The binder, an antibody Fv, covers a patch of strands, loops and a neighbouring helix on ferrous iron transport protein A from Listeria. All structures here are computed, so every effect on binding is a prediction, not a measurement.

Target: MSKQLNQAVIGEYVTITSLHITNPKLEKRLLSLGCKEGCEICIKQKGLFGGPCTFETKGQYISIRNCDACDIMVEVR

Starting design: VH: EVKLHQSGAELVNPGASVKISCKAPGYTDTDRFFEWVKQRPGHGLEWIGEINSLVGKANYNEKFKDKATFTADTSSNTAYMQLSSLTSDDSAVYYCAKDLLNYWGQGTTVTVSS VL: DIELTQSPSSMYASLGERVTITCKASQDIDENVNWFQQKPGKSPKTLIYHADKLMDGVPSRFSGSGSGQDYSLIISSLEFEDMGIYYCLQFTSLPFTFGGGTKLELK

Structure prediction before any mutation:
Amino acid sequence: MSKQLNQAVIGEYVTITSLHITNPKLEKRLLSLGCKEGCEICIKQKGLFGGPCTFETKGQYISIRNCDACDIMVEVR
Amino acid sequence: EVKLHQSGAELVNPGASVKISCKAPGYTDTDRFFEWVKQRPGHGLEWIGEINSLVGKANYNEKFKDKATFTADTSSNTAYMQLSSLTSDDSAVYYCAKDLLNYWGQGTTVTVSS
Amino acid sequence: DIELTQSPSSMYASLGERVTITCKASQDIDENVNWFQQKPGKSPKTLIYHADKLMDGVPSRFSGSGSGQDYSLIISSLEFEDMGIYYCLQFTSLPFTFGGGTKLELK
């Protein structure tokens, strides 16, 4: 049931189960939004061909590189 | 060029309602979001809101929450926007879009008679 | 709501000129910016997504740049078919908002 963020389906709501962020800028952004383990998010766009992965939490959109999406584990609610 | 197909132009009386459809090609069925945009003559573009067709949840721009209602039919990859209590201010071209506004429909002109 | 201010609101340019259109946001929008071209009587066409990524099928003379609050659309060498109105959009925070547009006309 737990999977990497980039394996989630666009439009489904998932809960963050694990964060192992190596990118410091992304880590600070997630902390400032209160987005850590237990946080509910929704995938809005998945980057094909090197484009960013975009997810939404509480009306805020966060675009991350596909390589950073692997640092975030989620599960379907 | 990928195009979304919208229903045809509408000429309607004040106070009436109209329902605009937007059909996506089957190739976009993994993108569950439809965006709706208003354009009045001489005015720019305004985001009306979006619908998540997977779970049926809509997010409305507060400016339009009493004007627009979104629905979707995932089996046909079709989204709908109903506009209610129409006035002359609602006369505009209405667009649907997908993939965070990367792909746009051809537009539907709504004209509210004076 | 995040306000996007486009500059200029209109301009004339000659064929072959380098054209720069700017979009300034009222707050950091994290490169969550799209650029559109709209020709008279047509729907908008996306040129650039996520600030600097070229949509498939869009000529390479178009490019986008920027970060934080300041973004630009660049046409390296203007062609006749590039006439129209250009809009930016932010999608970092709901509601999504558009710039006021830039009308590009040939001299």
């Amino acid at each position: 049931m737990s999977k990497q963020l980039n394996q989630a389906v666009i439009g489904e709501y998932v809960t963050i189960t694990s964060l192992h962020i190596t990118n410091p800028k992304l880590e600070k952004r997630l902390l400032s939004l209160g987005c850590k383990e237990g946080c509910e998010i929704c995938i809005k766009q998945k980057g094909l061909f090197g484009g960013p992965c975009t997810f939404e939490t509480k009306g805020q959109y966060i675009s991350i590189r596909n390589c950073d999406a692997c640092d975030i584990m989620v599960e379907v609610r | 060029e990928v195009k979304l197909h919208q229903s045809g132009a509408e000429l309607v009386n004040p106070g009436a309602s109209v329902k605009i459809s937007c059909k996506a090609p089957g190739y976009t069925d993994t993108d569950r979001f439809f965006e709706w945009v208003k354009q009045r003559p001489g005015h720019g573009l305004e985001w009306i809101g979006e619908i998540n067709s997977l779970v049926g949840k809509a997010n409305y721009n507060e400016k339009f929450k009493d004007k627009a209602t979104f629905t979707a039919d995932t089996s046909s990859n079709t989204a709908y926007m109903q506009l209610s209590s129409l006035t002359s201010d609602d006369s505009a071209v209405y667009y649907c879009a997908k993939d965070l506004l990367n792909y746009w429909g051809q537009g539907t002109t709504v004209t509210v008679s004076s | 709501d995040i306000e996007l201010t486009q500059s200029p609101s209109s301009m004339y340019a000659s064929l072959g000129e380098r054209v720069t259109i700017t979009c300034k946001a009222s707050q950091d929008i994290d490169e969550n910016v799209n650029w559109f071209q709209q020709k008279p009587g047509k729907s908008p066409k996306t040129l650039i997504y996520h600030a600097d990524k070229l949509m498939d099928g869009v000529p390479s003379r178009f490019s986008g740049s920027g970060s934080g609050q300041d973004y630009s659309l660049i046409i390296s060498s203007l062609e006749f078919e590039d006439m129209g109105i250009y809009y930016c959009l932010q999608f970092t925070s709901l509601p999504f908002t558009f710039g006021g547009g830039t009308k590009l006309e040939l001299k």

Binder residues are marked HC (heavy chain) or LC (light chain), numbered sequentially along each chain; unmarked residues are the target's. Each round mutates the incumbent, the best design so far.

Round 1. How would binding shift if the binder took on HC E50M?

Result: It would likely weaken greatly. HC E50, in CDR-H2, forms a salt bridge with K44 and a hydrogen bond with Y61. Uncharged methionine cannot replace that pairing, which probably explains why the variant finds no reliable placement.

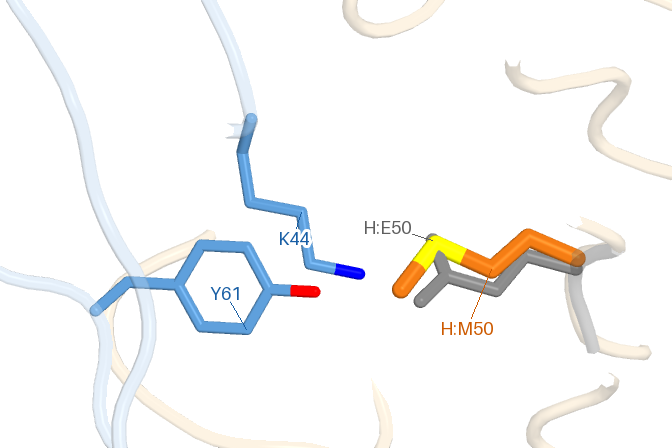
HC E50M overlaid on the earlier pose near K44 and Y61, with the old side chain gray, the new one orange and target residues blue. Throughout, dashed lines are the polar contacts of just the one model drawn; the description keeps to bonds found in a majority of the models.

Round 2. Briefly: HC R32W, HC E50W, HC D99L and LC D30Y, and binding?

Result: They severely impair predicted binding. HC R32 only grazes I10, but the acidic residues engage K44, Q45 and R29 respectively, and all give way to greasy or aromatic groups. No trustworthy complex emerges, and the blame cannot be divided.

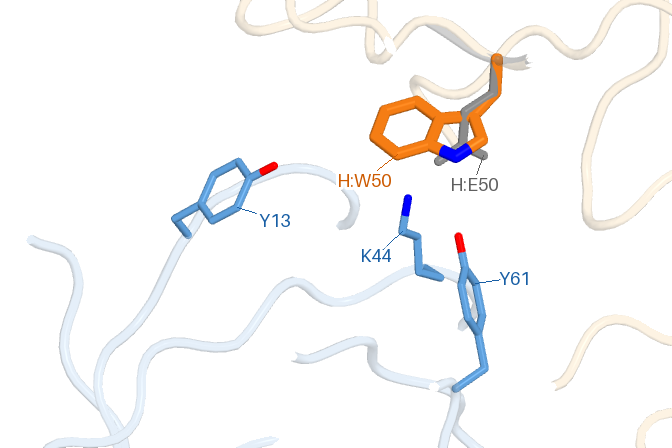
HC E50W overlaid on the earlier pose near Y13, K44 and Y61.

Round 3. Does LC F91V reduce affinity for the target?

Result: Yes, predicted affinity falls steeply, and the binding mode becomes uncertain. LC F91 only brushes Y61 and S63, so contacts do not explain this. Its ring may support the shape of CDR-L3.

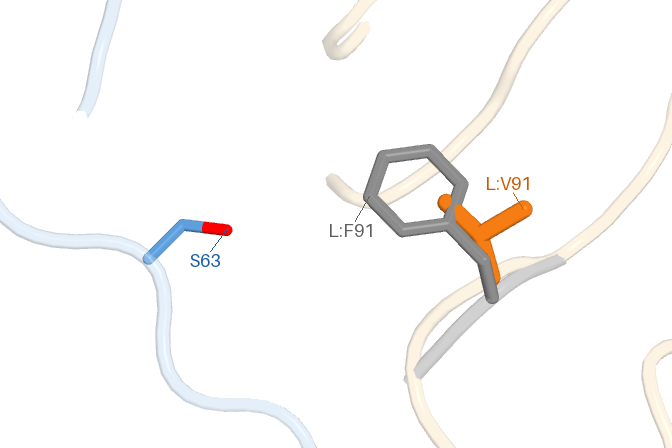
LC F91V overlaid on the earlier pose near S63.

Round 4. How is the thermodynamic favourability of binding affected by HC N52Y, HC L54I, LC H50D and LC L94F?

Result: It is predicted to drop sharply, with no dependable pose. In the incumbent, HC N52 hydrogen-bonds to the G11 backbone, HC L54 covers G11 and E12, LC H50 bonds to Q45, and LC L94 rests against Y61. Crowding or lost hydrogen bonds could be responsible.

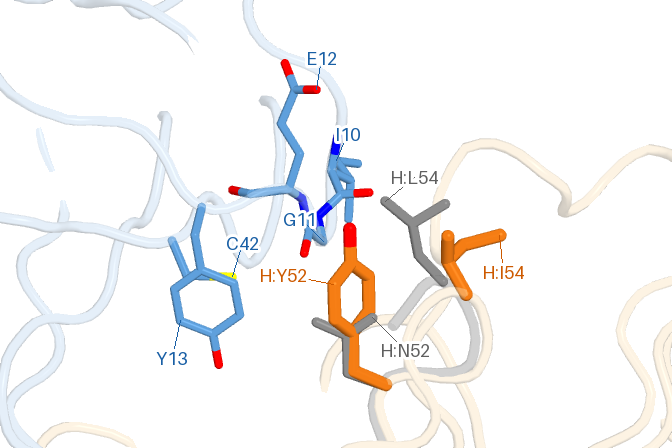
HC N52Y and HC L54I overlaid on the earlier pose near G11, E12 and Y13.

Round 5. How would binding shift with HC F33K, HC D99S, LC D30Q and LC H50L?

Result: It would likely weaken greatly, and the docking is unresolved. Lysine replaces a ring lying against I10, G11, C42 and K44, possibly bringing like charges together. The other mutations alter partners of Q45 and R29, so no cause is isolated.

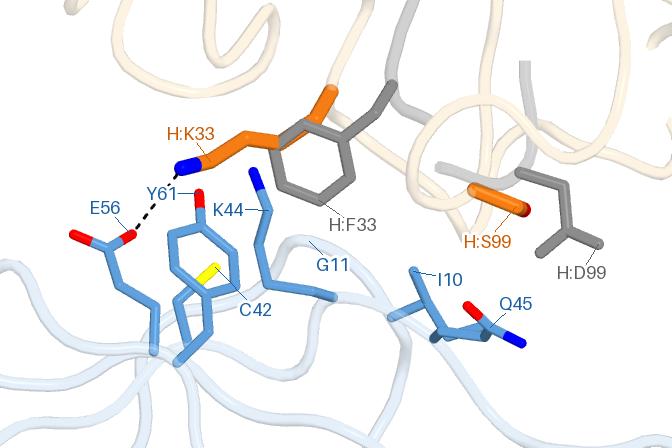
HC F33K and HC D99S near I10, K44 and Q45.

Round 6. Briefly: HC F33Y and binding?

Result: It impairs predicted binding. This CDR-H1 ring keeps G11, C42 and K44 but loses I10. New contacts elsewhere, including HC V55 with Y13, do not compensate. The added hydroxyl may fit poorly here.

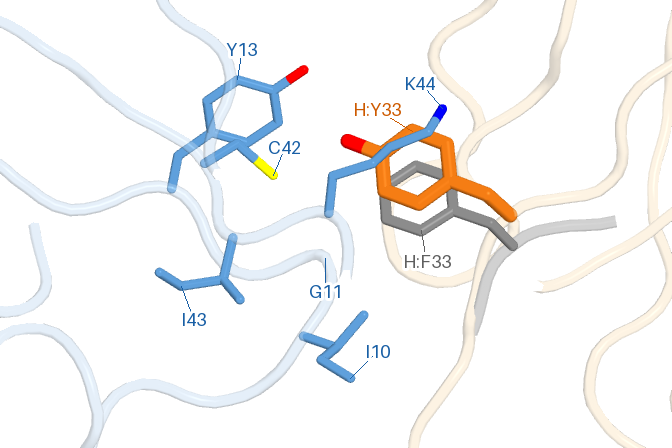
HC F33Y near I10, G11, C42 and K44.

Round 7. Do HC N52W, LC N32E, LC K53S and LC T92V reduce affinity?

Result: Yes, predicted affinity plunges, leaving no credible pose. Tryptophan may crowd G11, while glutamate cannot donate hydrogen bonds as LC N32, the partner of S63 and the Y61 backbone, can. Changes to LC K53, beside P52, and LC T92, beside Y61, cloud the attribution.

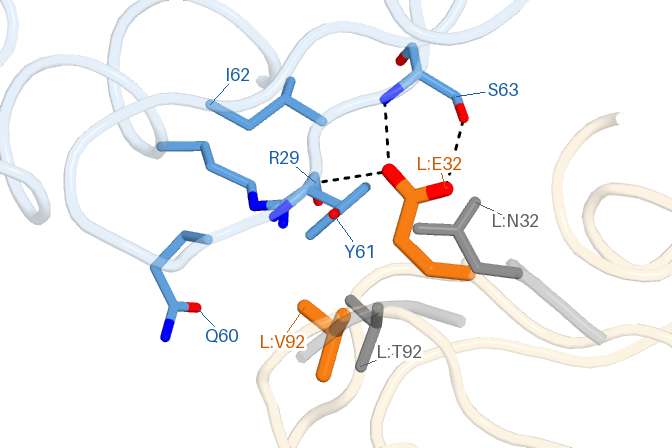
LC N32E and LC T92V near R29, Y61 and S63.

Round 8. How is the favourability of binding affected by HC F33Y, HC L54E, LC H50Y and LC L94I?

Result: It is predicted to fall a long way, with no settled placement. HC F33Y is already unfavourable alone. Glutamate may also repel E12, and tyrosine may be too large for the LC H50 site by Q45.

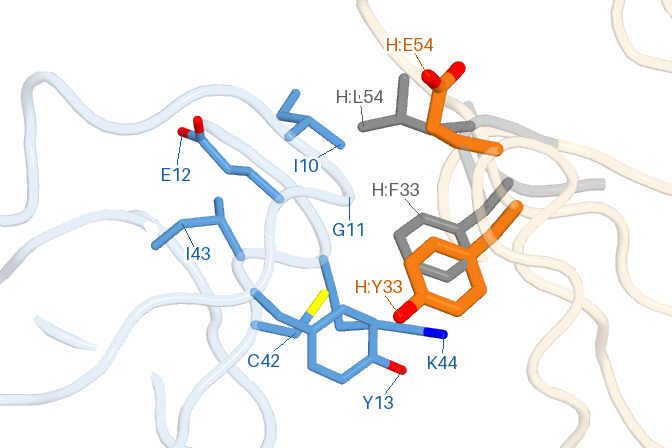
HC F33Y and HC L54E near I10, G11 and E12.

Round 9. How would binding shift with HC F33Y, HC E50D, LC F91I and LC F96Y?

Result: It would likely weaken greatly, and the pose is unreliable. Aspartate keeps the charge but may fall short of K44. The LC F91 ring also disappears, and the LC F96 ring against Y61 gains a hydroxyl. Any of the mutations could contribute.

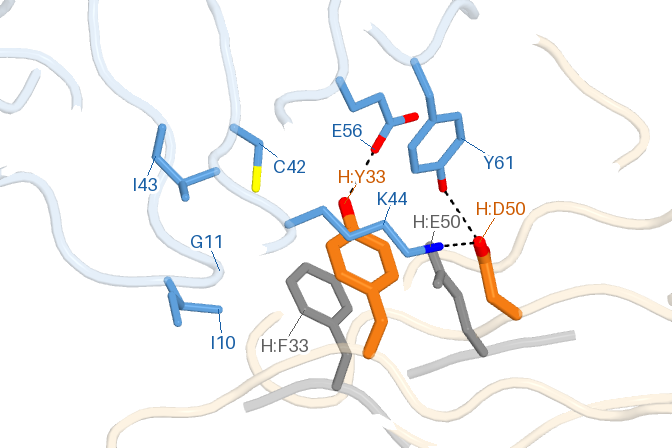
HC F33Y and HC E50D near K44 and Y61.

Round 10. Briefly: LC D30T and binding?

Result: It improves predicted binding, and the variant becomes the incumbent. In CDR-L1, a salt bridge with R29 gives way to simple packing against that arginine. An exposed salt bridge may barely repay the cost of shedding water, whereas compact threonine offers some nonpolar surface.

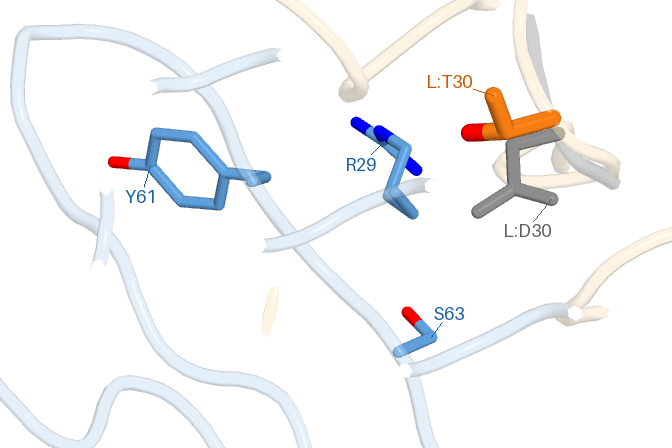
LC D30T near R29, Y61 and S63.

Round 11. Does LC H50A reduce affinity?

Result: Yes, modelled affinity decreases. Alanine in CDR-L2 still touches P52 but cannot hydrogen-bond to Q45, and the bond from LC S93 to Q60 also disappears. Histidine's polar ring appears useful here.

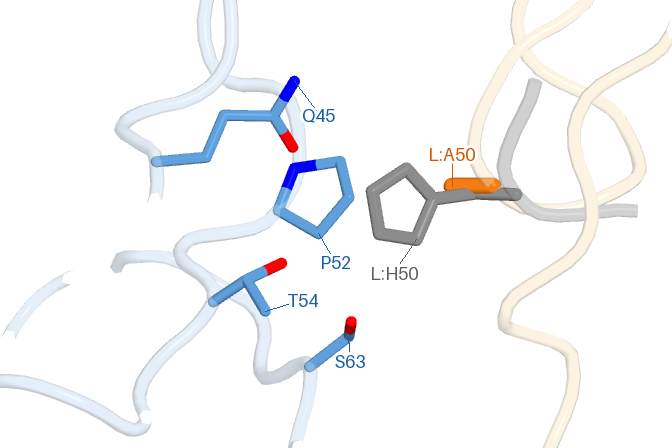
LC H50A near Q45 and P52.

Round 12. How is the favourability of binding affected by LC L94I?

Result: It is essentially unaffected in the prediction, so the incumbent stays. Isoleucine keeps the backbone hydrogen bond to G59 and the contact with Y61, adding some packing against G59. Either aliphatic shape seems to serve.

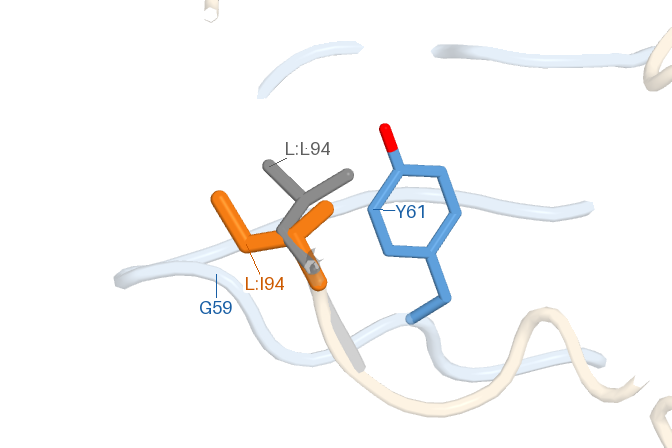
LC L94I near G59 and Y61.

Round 13. How would binding shift with HC F33N, HC L54G, LC N32A and LC T92F?

Result: It would likely weaken. Asparagine trades nonpolar contacts for a hydrogen bond to K44. Glycine abandons G11 and E12, alanine releases Y61 and S63, and LC S93 loses Q60. Phenylalanine reaches R29 and LC D28 pairs with K25, but the losses apparently outweigh these gains.

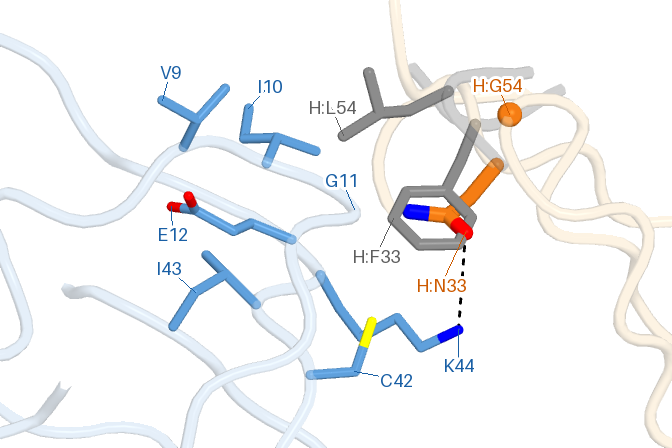
HC F33N and HC L54G near G11, E12 and K44.

Round 14. Briefly: LC T30Q and binding?

Result: It impairs predicted binding, although glutamine stays against R29 and adds a hydrogen bond. Contacts alone do not explain this; immobilising a longer, flexible side chain may cost more than the bond returns.

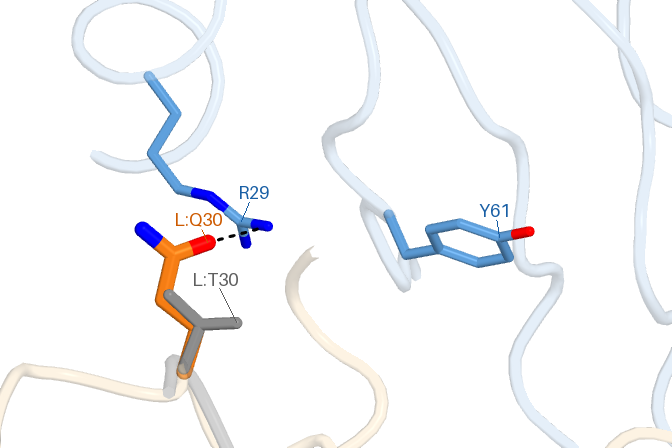
LC T30Q near R29 and Y61.

Round 15. Do HC T30V, HC D31E, HC F33I and HC D99N reduce affinity?

Result: No, predicted affinity increases, and all four carry forward in the new incumbent. Valine makes no lasting contact, glutamate settles against I10, and isoleucine preserves packing with I10, G11 and K44. In CDR-H3, asparagine keeps the hydrogen bonds to Q45 and reaches L48, as do HC N102 and LC Y49. Engaging that loop plausibly helps, but no single mutation can take the credit.

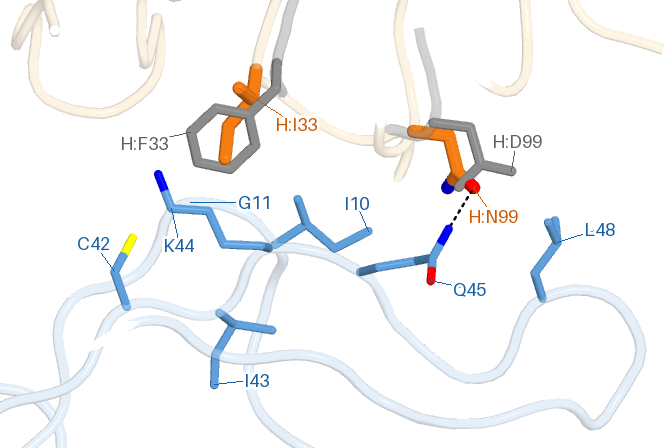
HC F33I and HC D99N near I10, K44, Q45 and L48.

Round 16. How is the favourability of binding affected by LC S93T?

Result: It is predicted to hold about level, and the incumbent stays. Threonine retains the hydrogen bond to Q60 and adds packing, so either small hydroxyl residue seems adequate. Elsewhere, LC T92 gains a bond to R29 while LC M55 loses F49.

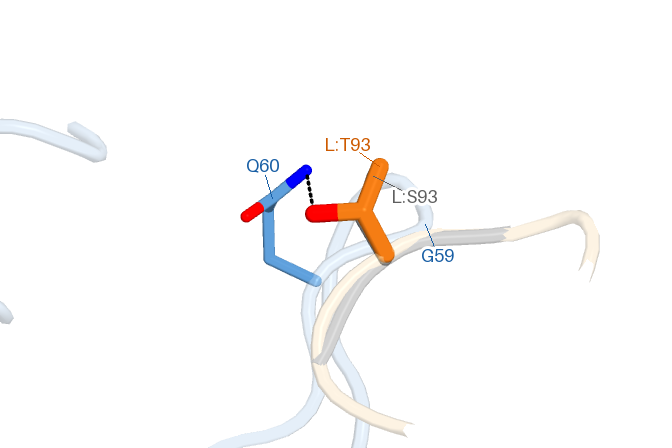
LC S93T near G59 and Q60.

Round 17. How would binding shift with HC N52D, HC K57R, LC Y49G and LC S93N?

Result: It would likely weaken greatly. Aspartate loses the hydrogen bond to the G11 backbone, arginine touches Y13 without lysine's hydrogen bond, and glycine removes a framework ring from L48 and F49. Asparagine keeps the Q60 bond. HC I33 also slips from I10 and K44, and new LC H50 bonds to T54 and S63 do not compensate. The individual effects are inseparable.

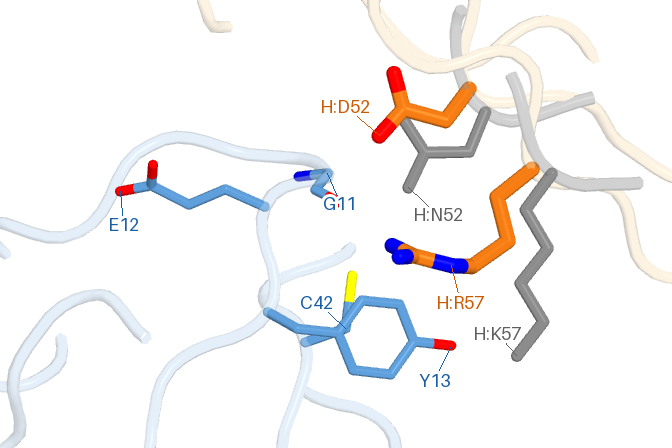
HC N52D and HC K57R near G11, E12 and Y13.

The best design overall comes from round 15 and combines LC D30T with HC T30V, HC D31E, HC F33I and HC D99N. It is predicted to bind far better than the start, with moderate confidence in its interface.

Final design: VH: EVKLHQSGAELVNPGASVKISCKAPGYTDVERIFEWVKQRPGHGLEWIGEINSLVGKANYNEKFKDKATFTADTSSNTAYMQLSSLTSDDSAVYYCAKNLLNYWGQGTTVTVSS VL: DIELTQSPSSMYASLGERVTITCKASQDITENVNWFQQKPGKSPKTLIYHADKLMDGVPSRFSGSGSGQDYSLIISSLEFEDMGIYYCLQFTSLPFTFGGGTKLELK

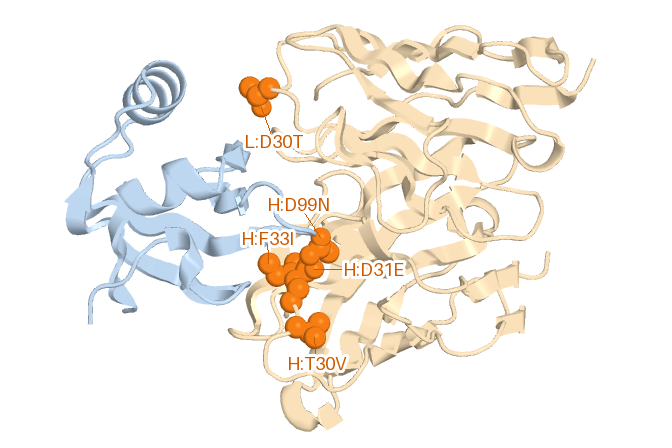
The whole final complex, with the target pale blue, the binder pale orange and side chains that differ from the start as orange spheres.

For this target, the predictions favour a polar core: HC E50 against K44 and Y61, LC H50 and HC N99 against Q45, HC N52 at the G11 backbone, and LC N32 at Y61 and S63. Single mutations support only HC E50 and LC H50 directly. Around that core, they favour a nonpolar residue at HC 33 for I10, leucine or isoleucine at LC 94 for Y61, serine or threonine at LC 93 for Q60, and compact threonine at LC 30 for R29. The best design also covers L48 and F49, notably with LC Y49.

The predictions argue against removing the acid at HC 50, shrinking LC F91 or LC H50, and placing tyrosine at HC 33. They also caution that an extra hydrogen bond or salt bridge, particularly to R29, need not make a better binder.